A binder to the Ivy family c-type lysozyme inhibitor from Janthinobacterium faces a mixed chemical problem. The site combines loops rich in alanine, valine and proline with strands that carry both hydrophobic and charged side chains. The binder must exclude water from the nonpolar patches without leaving nearby polar groups short of partners.

The target sequence is: MRRTLKLIVLLTLGAAATAPAAAKKTLIEKALACATPTACPYFPAMYRGERDFRLAFEAAIGQAGIARPSWVPNGVAAPVEPIRVDGTTQLFTSVCEPHNCGEHRFMLLYDVATKRMSGLYISPVEGGKAKKRYFGDPGPAQRDVLKKDERD

The starting binder, a 122-residue nanobody, is: QVQLQESGGGLVQAGGSLRLSCAASGNIFLLISMGWYRQAPGKEREFVASIRGTGRTYYADSVKGRFTISRDNAKNTVYLQMNSLKPEDTAVYYCAVELPDYDKPGSAKIYWGQGTQVTVSS

A model of the two together, with the target as the first chain:
């Protein structure tokens, strides 16, 4: 009982630490707390509204030699949702090319604590199966998450 | 296009169990959720349970501990195991599949089943 009361007090103190956003939840905070899909931010809003998220995405694909597709950030997207992976909470989302989501998409994990992104990029190949590229050094458990929506 | 096929409703005695199924077919990419809503006569449709594309589950408080949602990813099929049924659980149960709106980025569409009647007698 006393430990739960201290956690509540610590959360209120943490909210008072910042400038104009002290009373307003960030999109990261909304994603970590969303209970229904309509309450979760989606990739386009997260990319535009959260500088650290956008920079982590751009750094990860840049290091991998992946050219940013023209449909980023305005592609078809899943909600940005928390997932437990490797003992951490990370934000999971996806974005894909309109009308070509089966062959051209990103599956993404964002670690809020480290501000690092990892992912799976699926891109079309003429006459063959779509090419799959992991990027941002995902470990085995992260790779399992990143391939959940995969169809052969 | 998404097609939904529900099954498993019926009449059951209070304290009994039922298992609902909903198979989804068609163009299903970036699945947001599959789940169940219910509507009793004269009441608004209410959330029952959902399972996200991530695998995370959510339940209405009124069904926690009695209902279990699960998903067979290979078949795109969601199940609702309903145990310890009460007369208050009597309703039409609707399968719901939520996908991104492919024409409107940042939005979602919900596809609804026809509904299946669950009746719990005392």
């Amino acid at each position: 009982m006393r430990r739960t009361l201290k956690l509540i007090v610590l959360l209120t103190l943490g909210a008072a630490a910042t400038a104009p956003a002290a009373a307003k939840k960030t999109l990261i905070e909304k994603a970590l707390a969303c209970a229904t899909p309509t309450a979760c931010p989606y990739f386009p809003a997260m990319y535009r509204g959260e500088r650290d998220f956008r920079l982590a995405f751009e750094a990860a694909i840049g290091q991998a030699g992946i050219a940013r597709p023209s449909w980023v950030p305005n592609g078809v997207a899943a909600p940005v949702e928390p997932i437990r992976v490797d003992g951490t909470t990370q934000l999971f989302t996806s974005v894909c090319e309109p009308h070509n989501c089966g062959e051209h998409r990103f599956m993404l994990l964002y670690d809020v604590a480290t501000k690092r992104m990892s992912g799976l990029y699926i891109s079309p190949v003429e006459g063959g199966k779509a090419k799959k590229r992991y990027f941002g050094d995902p470990g085995p458990a992260q790779r399992d998450v990143l391939k959940k929506d995969e169809r052969d | 296009q998404v097609q939904l096929q529900e099954s498993g409703g019926g009449l059951v005695q209070a304290g009994g169990s039922l298992r609902l199924s909903c198979a989804a077919s068609g163009n299903i990419f970036l699945l947001i959720s599959m789940g169940w809503y219910r509507q009793a006569p004269g009441k608004e449709r209410e959330f029952v349970a959902s399972i996200r594309g991530t695998g995370r589950t959510y339940y209405a408080d009124s069904v926690k501990g009695r209902f279990t949602i699960s998903r067979d990813n290979a078949k795109n099929t969601v199940y609702l195991q309903m145990n310890s049924l009460k007369p208050e659980d009597t309703a039409v149960y609707y399968c719901a599949v939520e996908l991104p709106d492919y024409d409107k980025p940042g939005s979602a569409k919900i596809y609804w089943g026809q509904g299946t009647q669950v009746t719990v007698s005392s």

All structures and outcomes here are computed predictions about the interface rather than measurements. Numbering runs sequentially along each chain, without an antibody scheme, and residues belong to the binder unless assigned to the target. Each mutant is built on and compared with the reference, the best design so far, which is initially the starting nanobody.

The first mutant combines L30→D in CDR1 with G106→L in CDR3. L30 rests against target V76, A77, S94 and C96, and its backbone hydrogen-bonds to target D149, while G106 only grazes target Y42. The prediction is far worse than for the reference. No reliable binding geometry emerges. Burying a carboxylate in a largely nonpolar patch is a plausible cause, although the two substitutions are not separated.

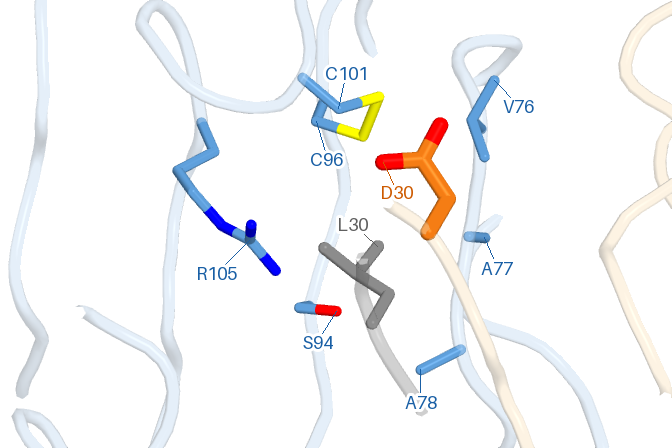
L30→D near target V76, A77, S94 and C96, with the old side chain gray, the new one orange and target residues blue. These views use one predicted model apiece and draw its polar contacts as dashes; only those that persist from model to model count as bonds in the text.

R52→K in CDR2 is paired with A108→E in CDR3. R52 forms a salt bridge with target E81, contacts target P37 and hydrogen-bonds to the backbone of target A35; A108 scarcely reaches target Y42. The pair is predicted to hinder binding severely. The complex is too uncertain to show whether lysine's different geometry or the added negative charge is responsible.

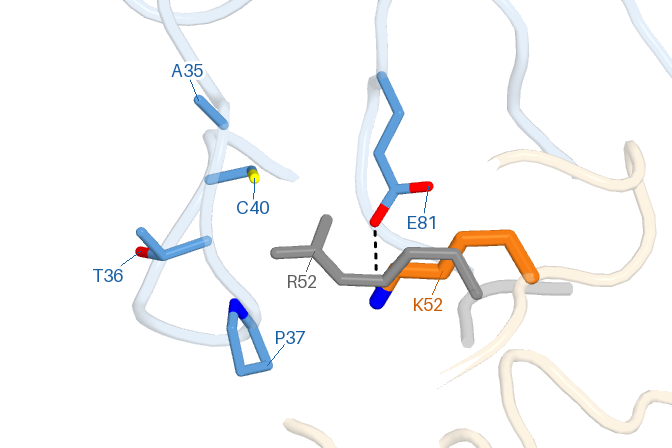
R52→K beside target A35, P37 and E81.

L30→H alone replaces the leucine lying against target V76, A77, S94 and C96. The modelled interface is much poorer than that of the reference. No dependable contacts can be read, but a flat, polar imidazole probably suits this patch less than a branched hydrocarbon does.

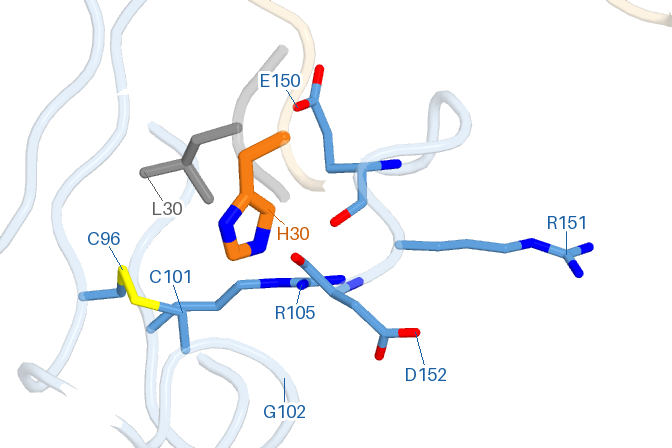
L30→H with target C96, C101, G102 and R105.

Y58→L removes a CDR2 ring that leans on target A35. Following this substitution, the binder is expected to bind about as strongly as before, and the reference stands. Leucine only brushes target A35, suggesting that the ring contributes little in this setting.

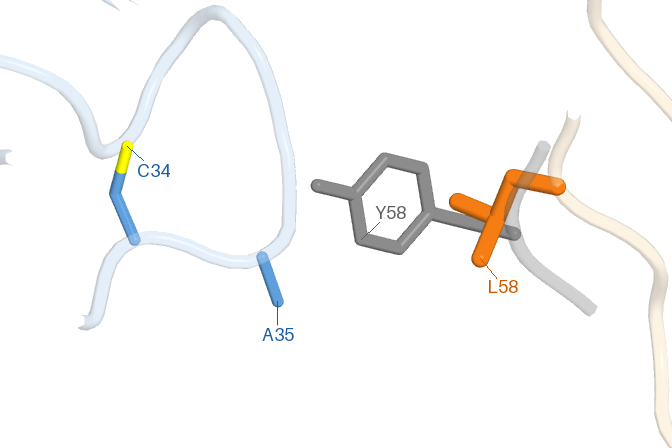
Y58→L beside target C34 and A35.

I32→F enlarges a CDR1 side chain that touches target P37 and P79. With this change, predicted binding is compromised. The binder cannot be placed with confidence; perhaps a rigid ring fits poorly against the two prolines.

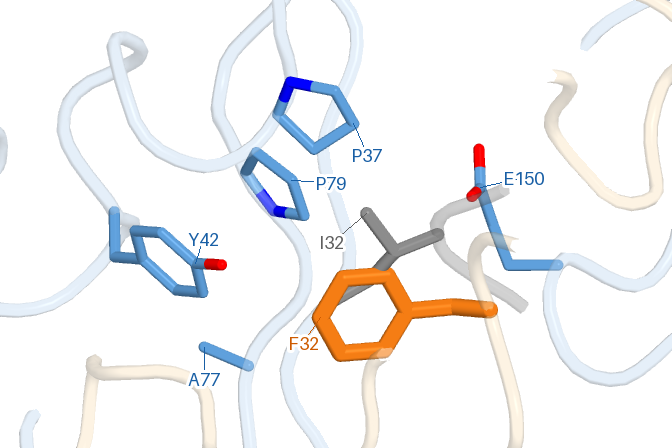
I32→F near target P37, Y42 and P79.

The next mutant carries L31→F, at a CDR1 position just reaching target D149, and R52→N, replacing the arginine that engages target A35, P37 and E81. Its computed binding falls far below the reference. No trustworthy arrangement is found. Asparagine cannot form the salt bridge, but the added bulk at position 31 could also be responsible.

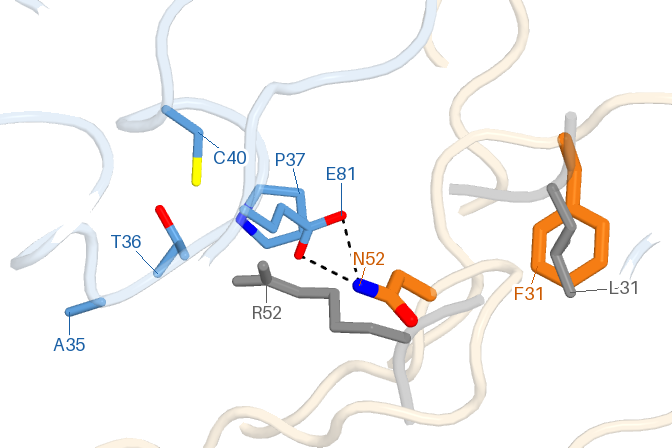
R52→N and L31→F, with target A35, P37 and E81.

G106→D adds a carboxylate where glycine skims target Y42. For this binder, the substitution is predicted to be roughly neutral, and it is not kept. D106 contacts target P44 and forms a salt bridge with target R48, while Y58 gains a hydrogen bond to the backbone of target A35. The cost of desolvating the charges may cancel these gains.

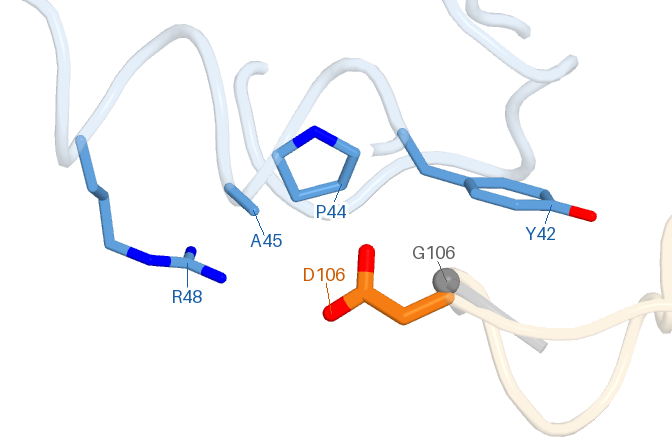
G106→D with target Y42, P44 and R48.

L31→N accompanies Y102→F in CDR3. L31 has marginal contact with target D149, and Y102 lies against target V76. The computed interface is poorer than that of the reference. Its geometry is unresolved, so neither the new amide nor the missing hydroxyl can be singled out.

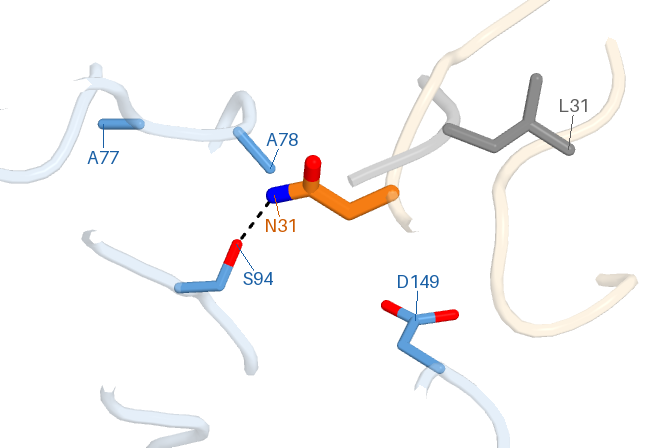
L31→N near target A77, A78, S94 and D149.

I32→Y and P100→Y introduce two phenol rings. I32 meets target P37 and P79, while P100 in CDR3 covers target V76 and A77. After these substitutions, the binder is predicted to bind more weakly. No clear docking results. Crowding at position 32 would agree with the phenylalanine mutant, though losing proline may also loosen CDR3.

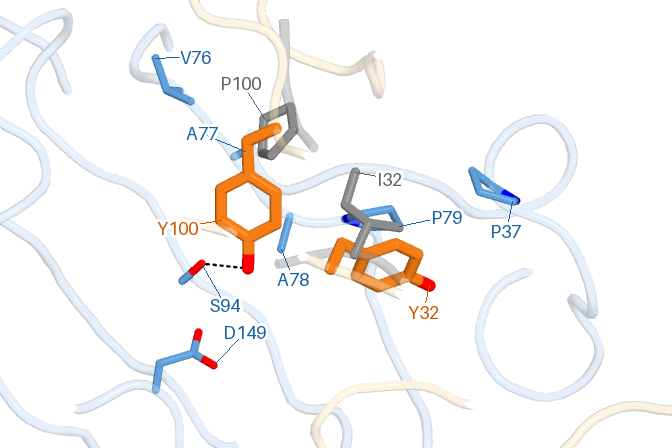
P100→Y and I32→Y, with target P37, V76, A77 and P79.

Y102→L exchanges the ring on target V76 for a smaller aliphatic group. Binding would be expected to suffer. The model leaves the contacts uncertain, but this position may need a broad aromatic face or a hydrogen-bonding group.

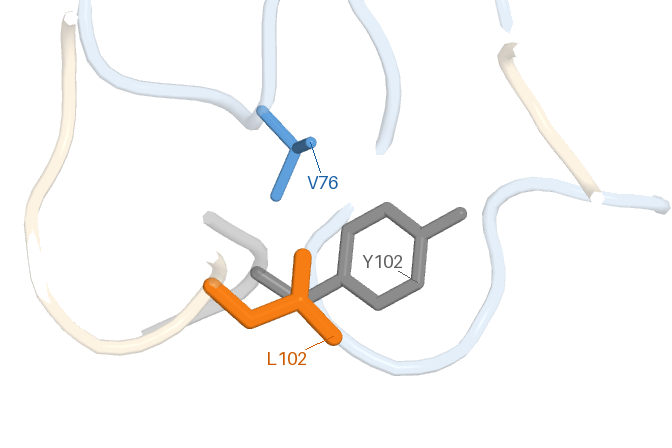
Y102→L beside target V76.

L30→G deletes the side chain that sits against target V76, A77, S94 and C96. Against the reference, the prediction is far worse. The binder has no well-defined placement. Since glycine adds neither charge nor bulk, the likely cause is lost hydrophobic packing, perhaps with greater loop flexibility.

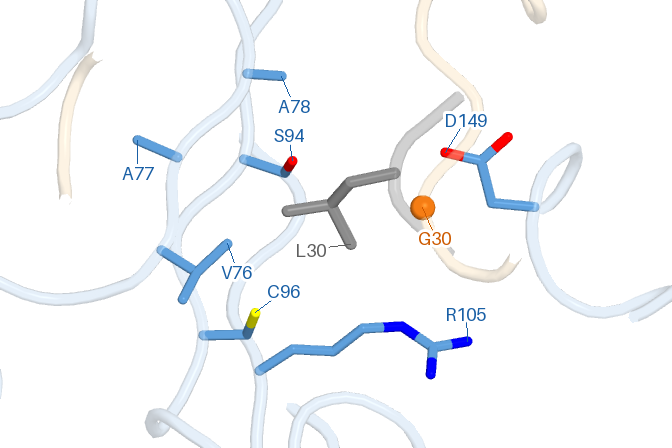
L30→G among target V76, A77, S94 and C96.

T54→V swaps a hydroxyl for a methyl in CDR2, where threonine touches target I83 and F92 and makes a backbone hydrogen bond to target K148. The modelled interface is better, and this mutant becomes the reference. Valine keeps those contacts, although R52 loses its packing against target E81 while retaining the salt bridge. A nonpolar side chain of nearly the same shape is probably cheaper to bury against isoleucine and phenylalanine.

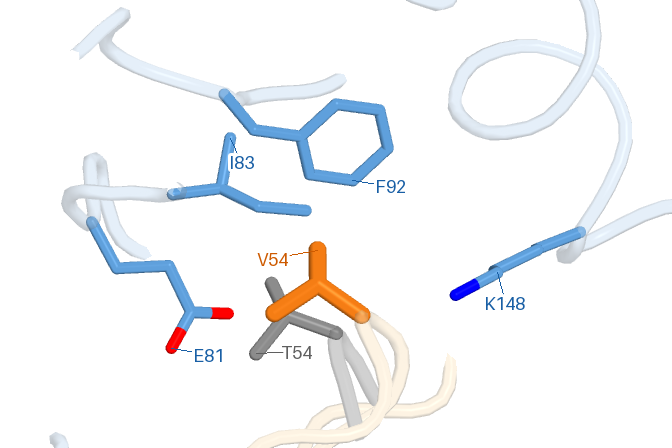
T54→V with target I83, F92 and K148.

L31→K and I32→N make two neighbors polar, the first at the fringe of target D149 and the second against target P37 and P79. Predicted binding is then much weaker. No credible complex is obtained. An amide probably matches the proline rings poorly, but the lysine's share is unknown.

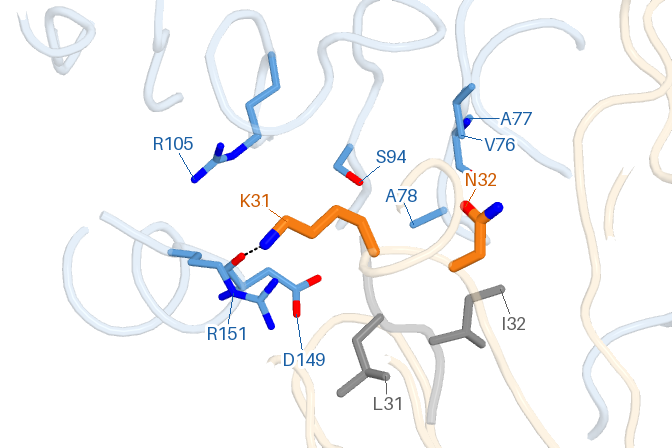
L31→K and I32→N, with target V76, A77, A78 and D149.

R52→S is combined with V54→P. R52 contacts target P37 and pairs with target E81; V54 lies on target I83 and F92, its backbone bonded to target K148. Binding would be expected to improve greatly, and both substitutions enter the reference. S52 hydrogen-bonds to target E81, and P54 nestles against target E81, I83 and F92. Elsewhere, L30 gains contact with target R105, and Y58 with target P37. Serine may let the loop approach more closely while proline stiffens it, though neither can be credited alone. The arginine salt bridge is evidently dispensable in this combination.

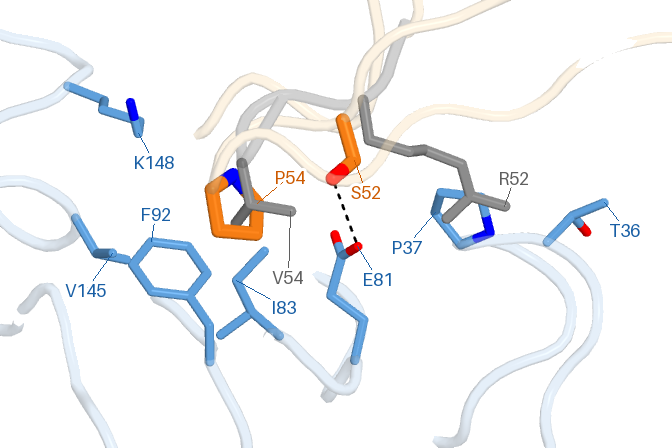
V54→P and R52→S, with target P37, E81, I83 and F92.

L30→Y comes with Y58→L. L30 now touches target V76, A77, S94, V95, C96 and R105, and Y58 covers target T36 and P37. The mutant is computed to be worse than the reference. Y30 shifts to target A78, F92, S94, M107 and D149, while L58 keeps only target T36. P100 loses target A77, although R56 and N73 gain hydrogen bonds to the target backbone. Tyrosine may be too large for leucine's niche, but Y58→L, neutral earlier, could matter now that the ring reaches target P37.

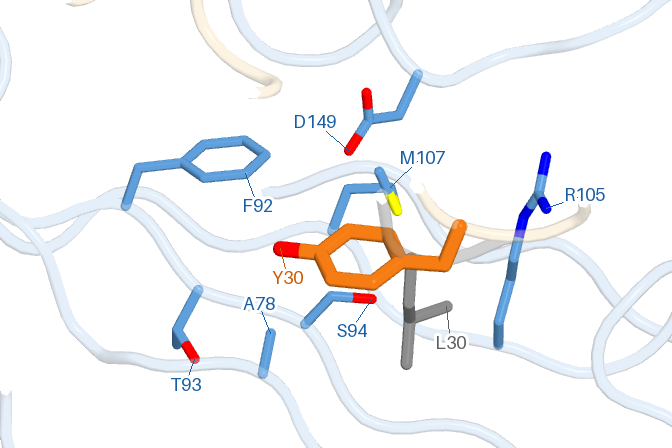
L30→Y among target A78, F92, S94, M107 and D149.

Y58→F removes only the hydroxyl from the ring on target T36 and P37. This is predicted to help binding, and the mutant becomes the reference. F58 retains both contacts, and R56 gains a salt bridge with target E81 and packing against target P82, while I32 loses target P37. Shedding the hydroxyl may allow CDR2 to settle more favorably.

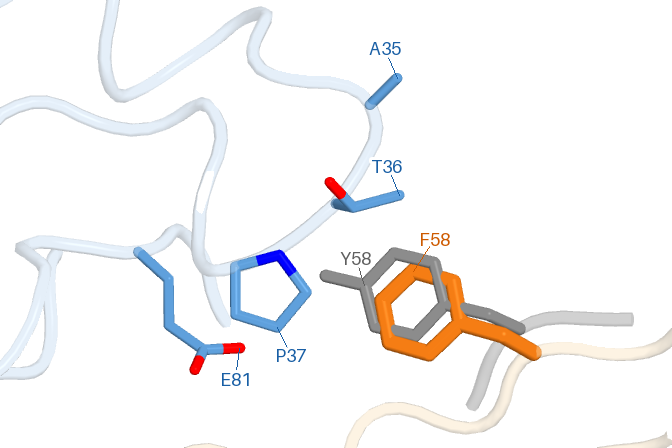
Y58→F beside target A35, T36 and P37.

G55→P constrains a CDR2 residue that lightly touches target I83 and K148. The predicted interface is far poorer than that of the reference. P55 merely grazes target K148, and although R56 gains packing against target E81, Y102 loses target P98 and H99, including a hydrogen bond to the latter. Glycine may permit a backbone turn that proline forbids, with the distortion shifting the whole binder.

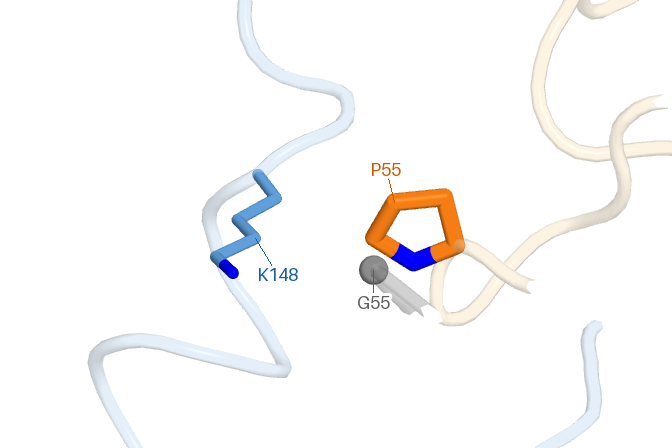
G55→P near target K148.

Y102→W enlarges the ring that contacts target V76, P98 and H99 and hydrogen-bonds to that histidine. The binder is expected to bind about as strongly as before, so tyrosine stays. Tryptophan keeps the packing without the hydrogen bond, and its larger surface may offset that loss.

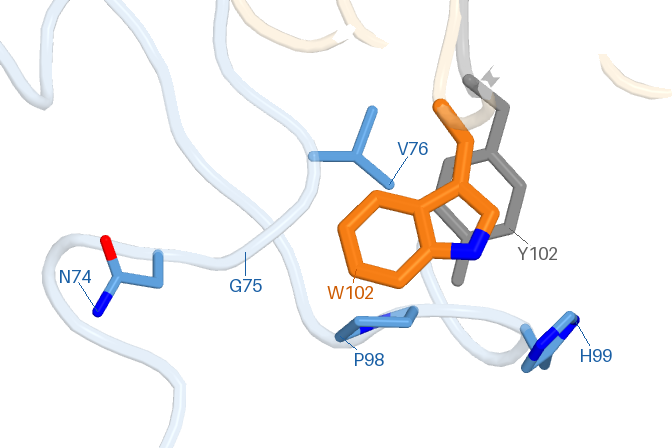
Y102→W with target V76, P98 and H99.

The best design overall carries R52→S, T54→P (by way of valine) and Y58→F, and is predicted to bind far better than the starting nanobody. Its sequence is: QVQLQESGGGLVQAGGSLRLSCAASGNIFLLISMGWYRQAPGKEREFVASISGPGRTFYADSVKGRFTISRDNAKNTVYLQMNSLKPEDTAVYYCAVELPDYDKPGSAKIYWGQGTQVTVSS

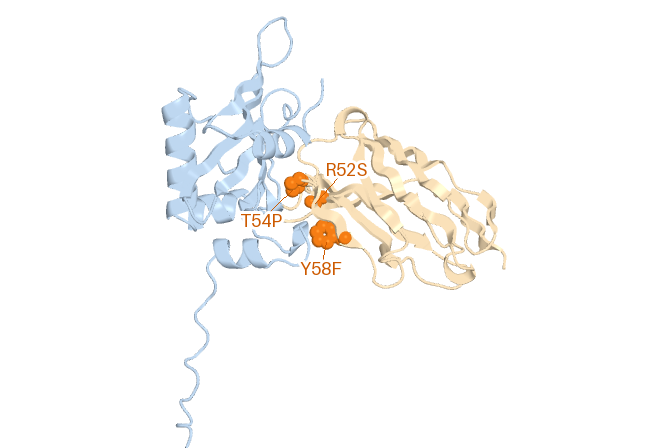
The final complex, with the target pale blue, the binder pale orange and the side chains that differ from the start shown as orange spheres.

For this target, the predictions favor closely fitted nonpolar side chains supported by a few polar contacts. In CDR1, they favor leucine at 30 against target V76, A77 and S94 through C96, flanked by F29 on target C101, G102 and R105 and an aliphatic I32 on target T38 and P79. In CDR2, they favor a compact nonpolar residue at 54 against target I83 and F92, best as proline together with serine at 52. S52 and R56 supply partners for target E81, and phenylalanine at 58 covers target T36 and P37. In CDR3, P100 covers target V76 and A77, while tyrosine or tryptophan at 102 spans target V76, P98 and H99. The predictions argue against polar replacements or a missing side chain at 30, aromatic bulk at 32, proline at 55 and leucine at 102, and they show no clear reward for an extra salt bridge at 106.